The target is D-galactarate dehydratase from Rhodobacterales, and the sequence used here may represent a single domain of it. Its binding site combines loops with short stretches of helix and strand, and is approached by a helical minibinder of 71 residues.

Target sequence: MRRTAGLCLVLALGACAAVPKGGPEPAPAEPAVPVAAVRPPPPQARTAEEFDTTTPAQREAARAAPRGGDARLGLSVASLGDPTDPGFWAVTPLVTRVRPGRLVDPVTGISVQVELRPRDAAPGAGTLVSLPTMRALGVPLTALREIAIHAAQ

Starting binder: NLYEEAEDEIESMMKEDSFELGVALFLSFVRNNDEKMIAALYRVAADDPERREALRKVAKKAKEELKKEAQ

Computed backbone of the complex, before any changes:
Amino acid sequence: MRRTAGLCLVLALGACAAVPKGGPEPAPAEPAVPVAAVRPPPPQARTAEEFDTTTPAQREAARAAPRGGDARLGLSVASLGDPTDPGFWAVTPLVTRVRPGRLVDPVTGISVQVELRPRDAAPGAGTLVSLPTMRALGVPLTALREIAIHAAQ
Amino acid sequence: NLYEEAEDEIESMMKEDSFELGVALFLSFVRNNDEKMIAALYRVAADDPERREALRKVAKKAKEELKKEAQ
Repeated sequence: MRRTAGLCLVLALGACAAVPKGGPEPAPAEPAVPVAAVRPPPPQARTAEEFDTTTPAQREAARAAPRGGDARLGLSVASLGDPTDPGFWAVTPLVTRVRPGRLVDPVTGISVQVELRPRDAAPGAGTLVSLPTMRALGVPLTALREIAIHAAQ
Repeated sequence: NLYEEAEDEIESMMKEDSFELGVALFLSFVRNNDEKMIAALYRVAADDPERREALRKVAKKAKEELKKEAQ
């Protein structure tokens, strides 16, 4: 997997080589909060607070403006996905592979950077959104909320 | 397994601080046509009156939420 916030910061030593640093893909505004950095909820978790293992720093990072551009993929109806799966993610029919992106509530303007995961369903089936992402968006866990989905470029 | 997941879900439904989450998950199962999980919830609650009451409250609230969406 893989994209890490750690740009391959190949050191000042690259200064004497004409070789460009980094891999073939530009570092996205991600990973603001890689899913692997978020602890899984304990097996005894029962409440929303117990399932949300994100830290305040992680939530601040996820809500920050993306550094790079992104492409708006479309609108989708968000609803709560699997709360046992930690981190900021969304499962959406609007992507065909795992990639960084963000969800935007067009009414409130709140934006949360997430890992986008493909959903094998028609585009109108909606988007399943992680519990920490729903809370970061300020969307009630029982709600259906139309959101804009952007993929990082 | 499915029944262990259903038992965990019902235990969450029985706590006041997790009633909203319980309703949200039940709605997710309904909206995604997860008939196996819904049946498992009713099965694991069948012989436990407290579980049955918790599930009844959650299902009632979920039905109210679905009615709002239809309007």

All structures and binding changes described here come from a computational model that assesses predicted interfaces, and none is measured.

At the start, the binder's second helix lies along target Phe51, Leu80, Pro83, Leu141, Thr142 and Leu144, while the preceding binder loop meets target Arg46 and Thr47. Each round mutates the baseline, meaning the best binder so far, and is compared with it.

## Round 1

Asp17 to Asn, Ser18 to Val and Arg31 to Asn are together predicted to be damaging. In the baseline, the two loop residues touch target Thr47 and Arg46, and Arg31 hydrogen-bonds to the backbone of target Thr142 while resting on Leu144. Asn may be too short to do the same, but the variant has no reliable placement in which to check this.

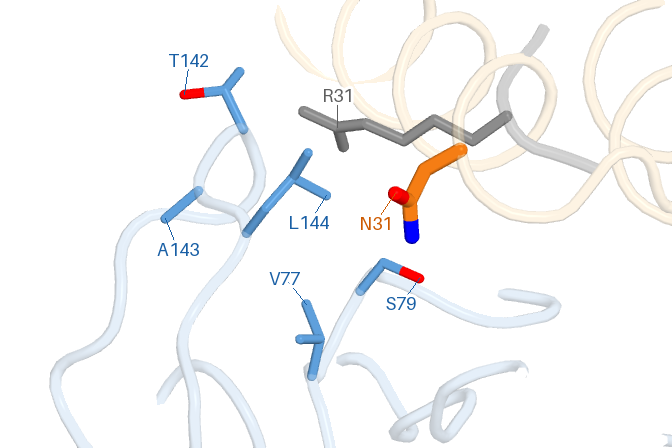
Arg31 to Asn near target Thr142 and Leu144, with the old side chain in gray, the new one in orange and target residues in blue. Each close-up shows one of several predicted models, with close polar atoms joined by dashes; some don't hold up in repeat predictions, and the text doesn't count them.

## Round 2

Predicted binding is weaker with Glu20 to Ala and Arg31 to Tyr. Glu20 only grazes target Leu141 and Thr142, so losing the Arg31 hydrogen bond seems the likelier cost. The model cannot position this variant with confidence, and the starting design remains the baseline.

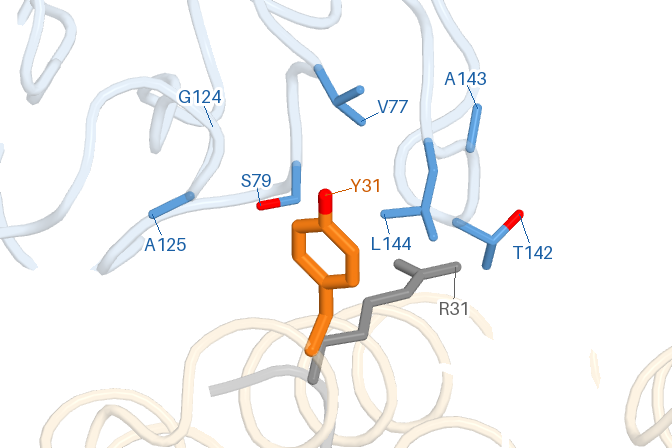
Arg31 to Tyr beside target Val77, Ser79, Thr142 and Leu144.

## Round 3

The combination of Glu11 to Asp, Ala24 to Pro and Leu25 to Ala underperforms in silico. Glu11 is marginal to the interface, whereas Ala24 sits against target Leu141 and Thr142, and Leu25 against Leu80 and Pro83. Proline could distort the second helix, and Ala offers less hydrophobic surface than Leu. No dependable complex emerges.

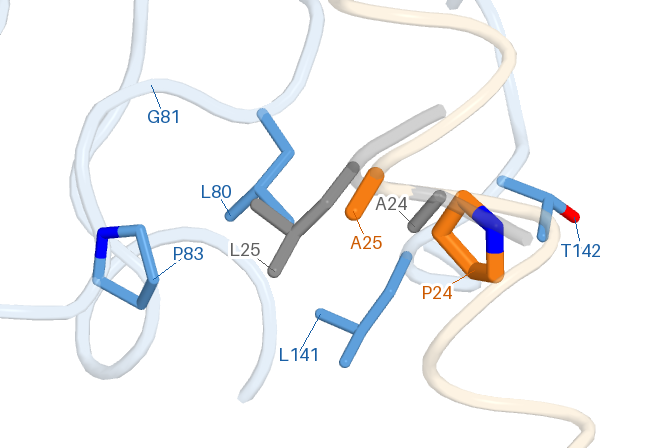
Ala24 to Pro and Leu25 to Ala, overlaid on the earlier pose near target Leu80, Pro83, Leu141 and Thr142.

## Round 4

Ser12 to Thr with Val23 to Pro gives weaker predicted binding. Ser12 only brushes target Arg46, while Val23 contacts target Thr142 from the second helix. The variant's placement is uncertain, plausibly because proline lacks the backbone NH that a helix needs for its hydrogen bonding.

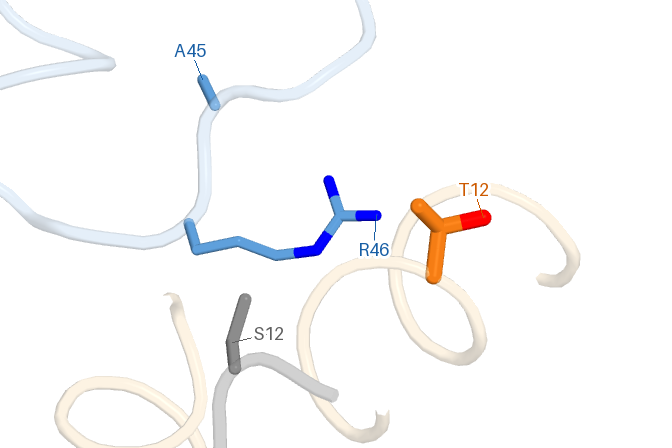
Ser12 to Thr, overlaid on the earlier pose beside target Ala45 and Arg46.

## Round 5

Asp8 to Gln, Lys15 to Glu and Leu21 to Phe are predicted to be highly advantageous, and all three enter the baseline. On the second helix, Leu21 meets only target Phe51, whereas Phe21 also reaches Arg46, Thr47, Ala48, Pro83, Leu131 and Leu141. The aromatic ring appears to fill a largely hydrophobic pocket.

On the first helix, Gln8 hydrogen-bonds to the backbone of target Pro43 and Ala45, where Asp8 has no stable contact. Glu15 stays against target Arg46, replacing a like charge with a complementary one. Any of the three may contribute to the gain.

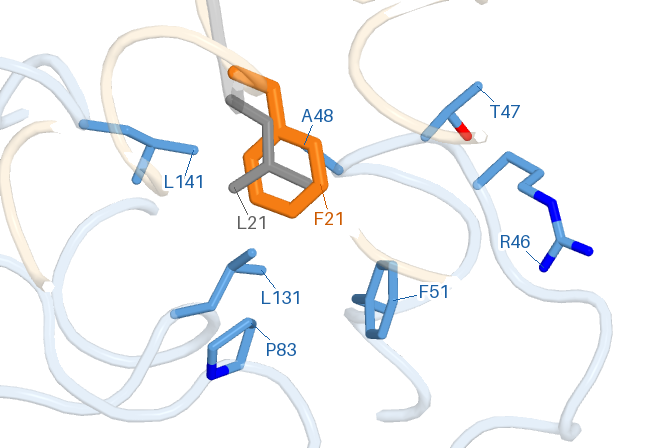
Leu21 to Phe among target Ala48, Phe51, Pro83, Leu131 and Leu141.

## Round 6

With Glu11 to Leu and Glu15 to Lys, predicted binding is much weaker. Both glutamates lie against target Arg46 in the baseline, and neither replacement holds a steady target contact. The binder shifts, losing the Gln8 and Ser12 hydrogen bonds to target Pro43 and Arg46. New contacts with target Leu80 and Asp82 do not compensate, suggesting that Arg46 favors acidic neighbors.

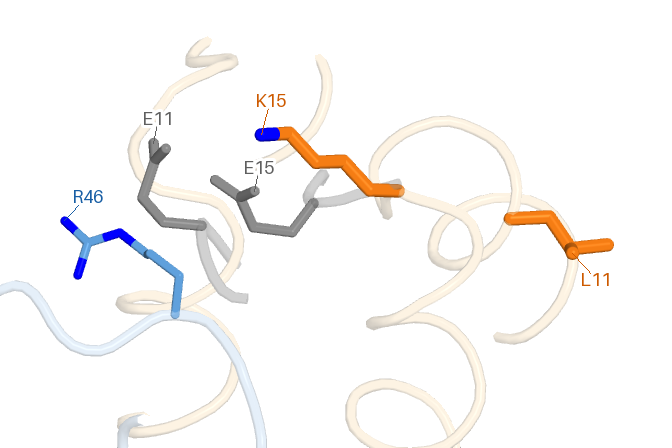
Glu15 to Lys and Glu11 to Leu around target Arg46.

## Round 7

Phe21 to Leu, Ala24 to Leu and Asn32 to Arg underperform markedly in silico. The set removes the ring from the pocket, adds bulk against target Leu141 and Thr142, and puts a positive charge where Asn32 hydrogen-bonds to target Arg119. Each is a plausible liability, and no trustworthy pose is available to distinguish them.

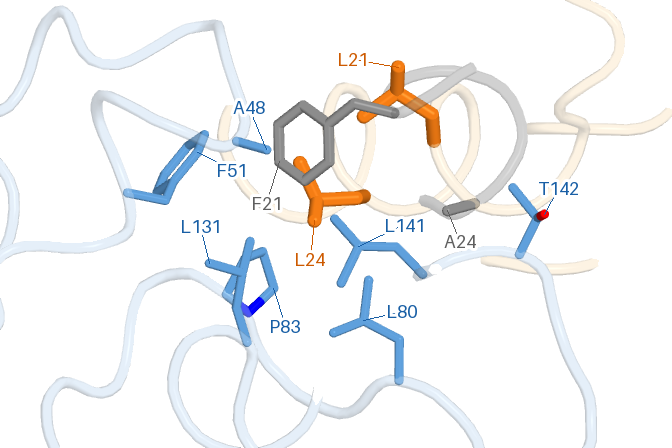
Phe21 to Leu and Ala24 to Leu near target Phe51, Pro83, Leu141 and Thr142.

## Round 8

The pair Gln8 to Ser and Ser18 to Asp outperforms the baseline in silico and is carried forward. In the binder loop, Asp18 keeps the contact that Ser18 makes with target Thr47 and adds a hydrogen bond to the backbone of Ala48. A short carboxylate is well suited to accepting a bond from a backbone NH. Ser8 gives up the hydrogen bonds of Gln8 and only skims target Arg46, so those bonds appear dispensable here.

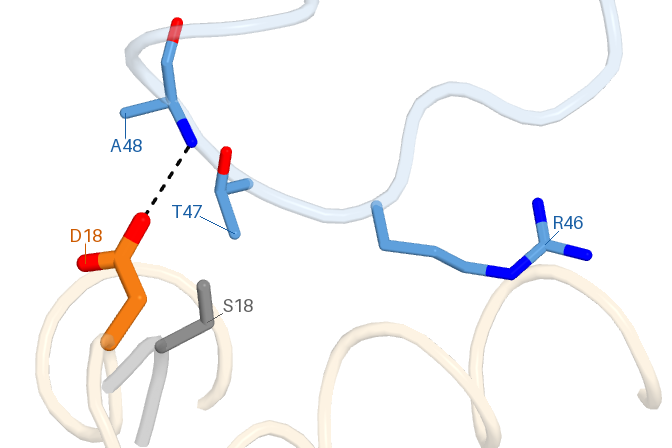
Ser18 to Asp beside target Arg46, Thr47 and Ala48.

## Round 9

Asp18 to Ser and Phe21 to Asp are predicted to be severely damaging. The first removes the carboxylate that bonds to target Ala48, and the second places a charge where the ring meets target Phe51, Leu131 and Leu141. Burying that charge is probably costly, although the resulting complex is too uncertain to interpret.

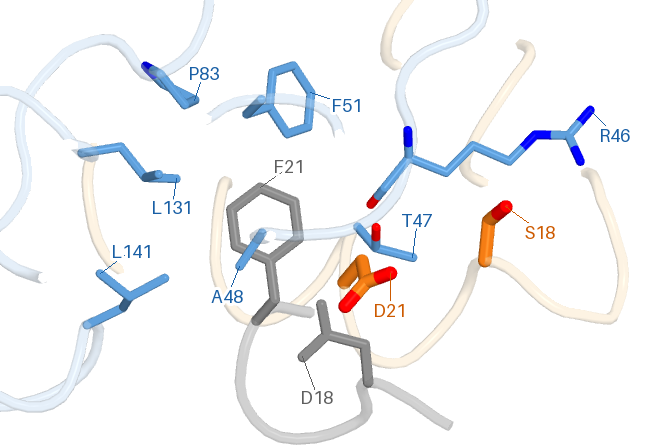
Phe21 to Asp and Asp18 to Ser near target Thr47, Ala48, Phe51 and Leu131.

## Round 10

Predicted binding becomes far weaker after Phe21 to Val and Arg31 to Tyr. Val21 stays in the pocket but no longer reaches target Arg46 or Leu141. Tyr31 lies on target Val77 and Leu144 without the hydrogen bond to Thr142. The binder moves, gaining contacts with target Leu80 and Leu141 elsewhere but losing those of Ser12 with Arg46 and Glu15 with Thr47. Hydrophobicity alone seems insufficient at position 21.

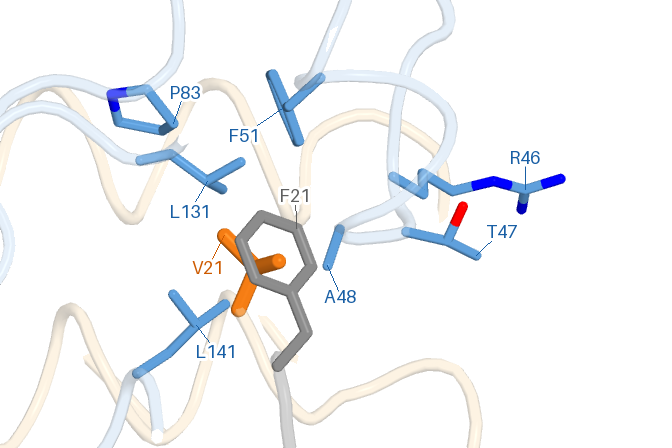
Phe21 to Val in the pocket lined by target Ala48, Phe51, Pro83 and Leu131.

## Round 11

A variant carrying Glu5 to Tyr, Glu15 to Lys and Arg31 to Phe underperforms badly in silico. Glu5 has no consistent target contact. Lys15 restores a positive charge beside target Arg46, and the Phe31 side chain cannot hydrogen-bond to target Thr142. With no credible pose, the loss cannot be assigned to one mutation.

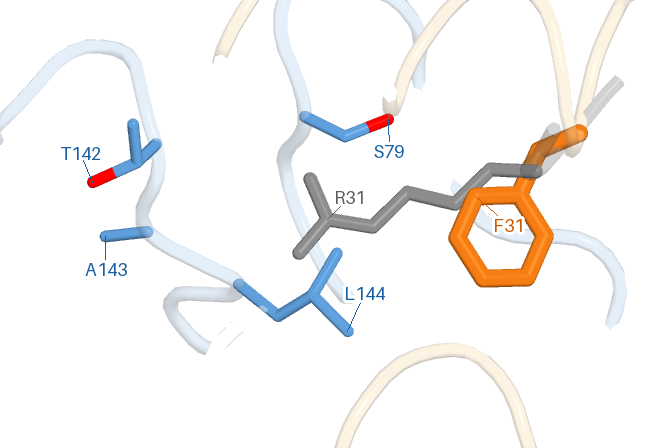
Arg31 to Phe near target Ser79, Thr142 and Leu144.

## Round 12

Asp18 to Asn together with Arg31 to Gln makes predicted binding much weaker. Asn18 still touches target Thr47, but bonds to the backbone of Arg46 instead of Ala48. Gln31 leaves target Thr142 and Leu144 for Ser79, and its own backbone bonds to target Arg119. Binder Ser28 gains a bond to target Leu80, while Glu15 loses contact with Thr47. The new hydrogen bonds appear to be poor substitutes for the old ones.

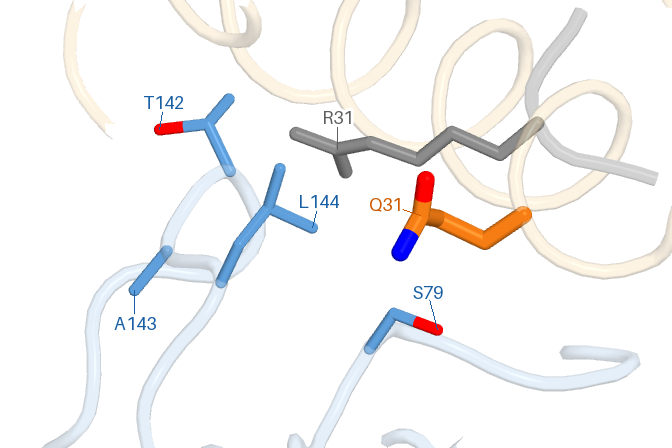
Arg31 to Gln near target Ser79, Thr142 and Leu144.

## Round 13

Phe21 to Glu, Ala24 to Leu and Leu27 to Asn are predicted to be very damaging. All three lie on the contact face of the second helix. Glu brings charge to the hydrophobic pocket, Leu24 may crowd target Leu141 and Thr142, and Asn27 replaces a nonpolar contact with Thr142. The model finds no convincing arrangement for the complex.

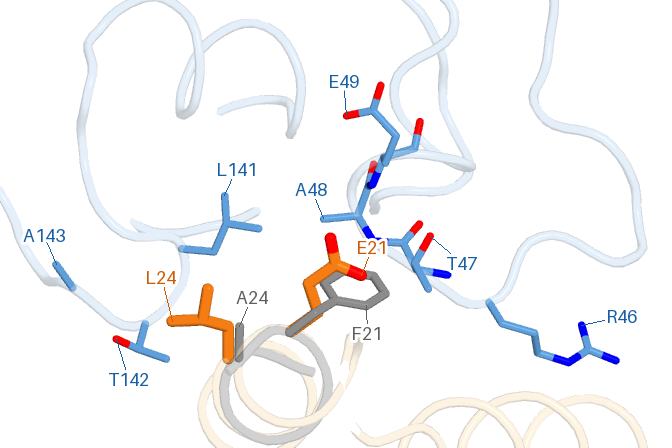
Phe21 to Glu and Ala24 to Leu, overlaid on the earlier pose near target Thr47, Ala48, Leu141 and Thr142.

## Round 14

For Glu20 to Ser with Arg31 to Tyr, predicted binding is substantially weaker. Glu20 has only glancing contact with target Pro140 and Thr142, and the variant cannot be placed reliably. As in round 2, the lost bond from Arg31 to the target backbone is a likely cause, though position 20 changes in both rounds.

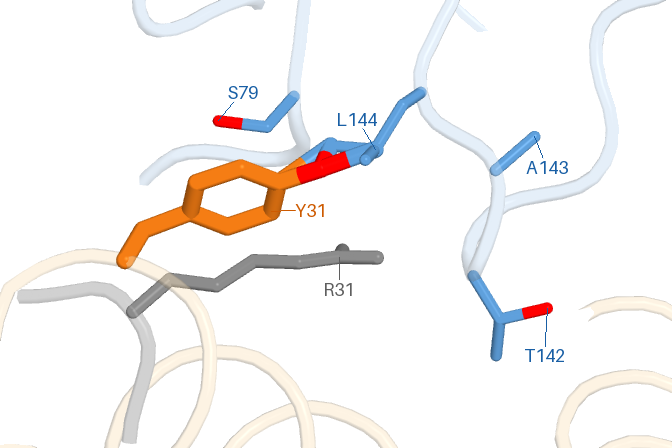
Arg31 to Tyr beside target Ser79, Thr142 and Leu144.

## Round 15

Leu27 to Lys and Arg31 to Phe are predicted to be advantageous, and both join the baseline. Leu27 simply rests on target Thr142, whereas Lys27 also hydrogen-bonds to its backbone and reaches Leu144. One helical turn along, Phe31 covers target Val77, Ser79 and Leu144. Lys27 appears to take over the polar role of Arg31, which may explain why earlier replacements at position 31, including Phe, fare poorly without it.

Binder Phe21 and Ser28 also gain a contact and a backbone hydrogen bond, respectively, with target Leu80. The gain comes despite binder Glu69 leaving target Leu144 and binder Glu9 approaching the like-charged target Asp82.

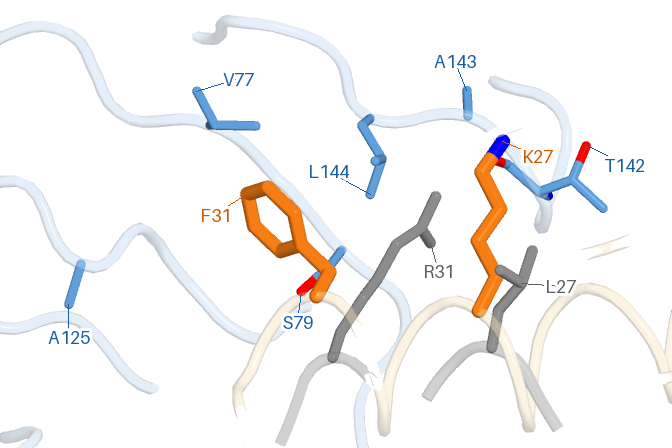
Arg31 to Phe and Leu27 to Lys beside target Val77, Ser79, Thr142 and Leu144.

## Round 16

Phe21 to Ile and Asn32 to Trp underperform sharply in silico. Branched Ile is unlikely to span the pocket as the ring does, and bulky Trp replaces an amide that hydrogen-bonds to target Ser79 and Arg119. The binder's position is left unresolved, so both explanations remain inferences.

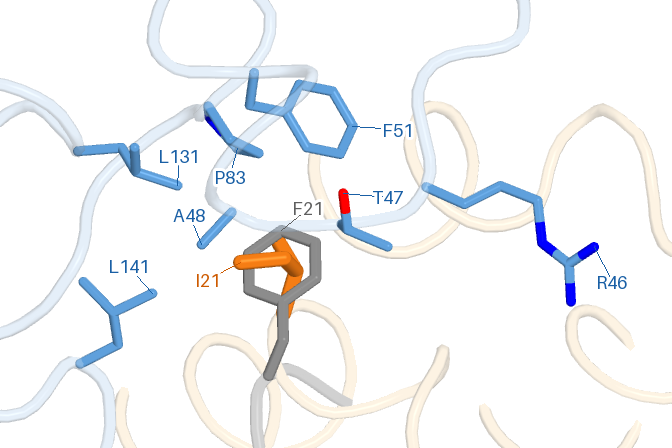
Phe21 to Ile near target Phe51, Pro83, Leu131 and Leu141.

## Round 17

Predicted binding is much weaker with Ala24 to Trp, Leu25 to Asn and Asn32 to Glu. Trp probably exceeds the space beside target Leu141 and Thr142, and Asn25 makes the contact with target Pro83 polar. Glu32 could in principle pair with target Arg119, but there is no reliable structure to show such a benefit.

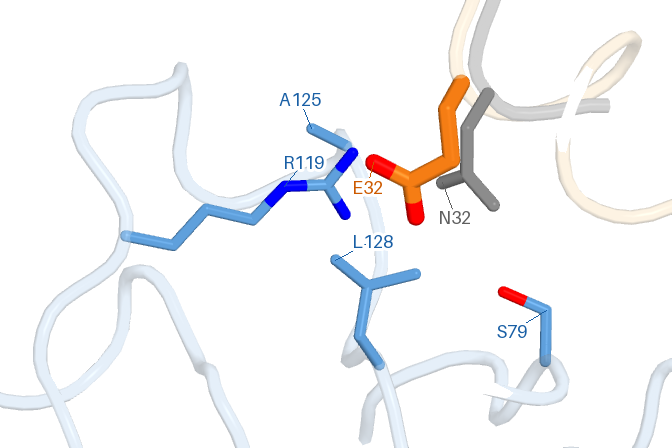
Asn32 to Glu, overlaid on the earlier pose near target Ser79 and Arg119.

## Round 18

Asp18 to Asn, Ala24 to His and Glu65 to Gln are predicted to be highly damaging. Glu65, on the fourth helix, hardly meets target Thr142. The likelier causes are neutralizing the residue that bonds to target Ala48 and enlarging the one against Leu141 and Thr142, though the variant yields no secure pose.

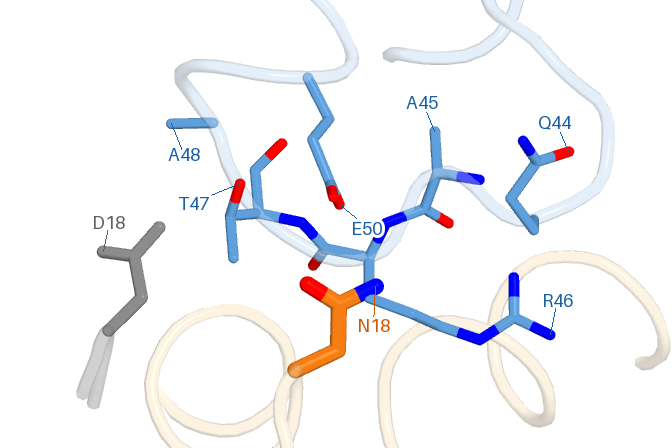
Asp18 to Asn, overlaid on the earlier pose near target Arg46, Thr47 and Ala48.

## The resulting design

The best design overall comes from round 15. It differs from the start at Ser8, Glu15, Asp18, Phe21, Lys27 and Phe31. Its predicted binding is far stronger, and its interface is modelled with confidence.

Final binder: NLYEEAESEIESMMEEDDFEFGVALFKSFVFNNDEKMIAALYRVAADDPERREALRKVAKKAKEELKKEAQ

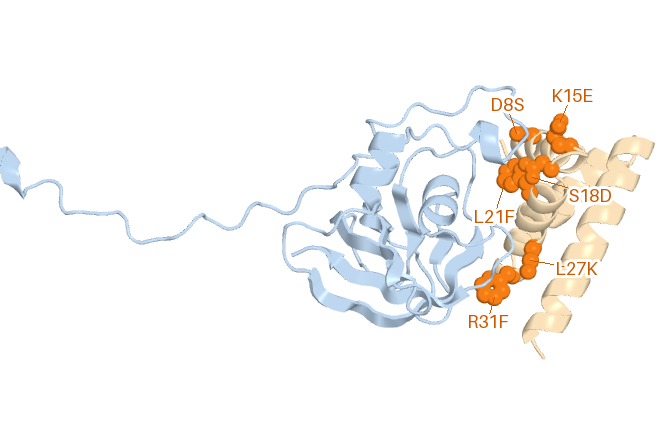
The whole final complex, with the target in pale blue, the binder in pale orange and side chains that differ from the start as orange spheres.

## What the predictions favor

Because every round combines mutations, these preferences are inferred from patterns. The predictions favor an aromatic anchor, Phe21, in the pocket formed by target Ala48, Phe51, Leu80, Pro83, Leu131 and Leu141. Variants with smaller or charged residues there fare worse. Beside it, they favor a small Ala24 against target Leu141 and Thr142, and a hydrophobic Leu25 on Pro83.

Around target Arg46 to Ala48, they favor acidic side chains at binder positions 11, 15 and 18, with Ser12 and Asp18 bonding to the target backbone. Farther along the second helix, they favor a long hydrogen-bond donor for target Thr142, either Arg31 or, better, Lys27 paired with Phe31 over Val77 and Leu144. Compact polar residues, Ser28 and Asn32, complete the interface at target Leu80, Ser79 and Arg119.

The changes to avoid are proline in the second helix, bulk at position 24, positive charge facing target Arg46 or Arg119, and removal of the Thr142 hydrogen bond without a replacement.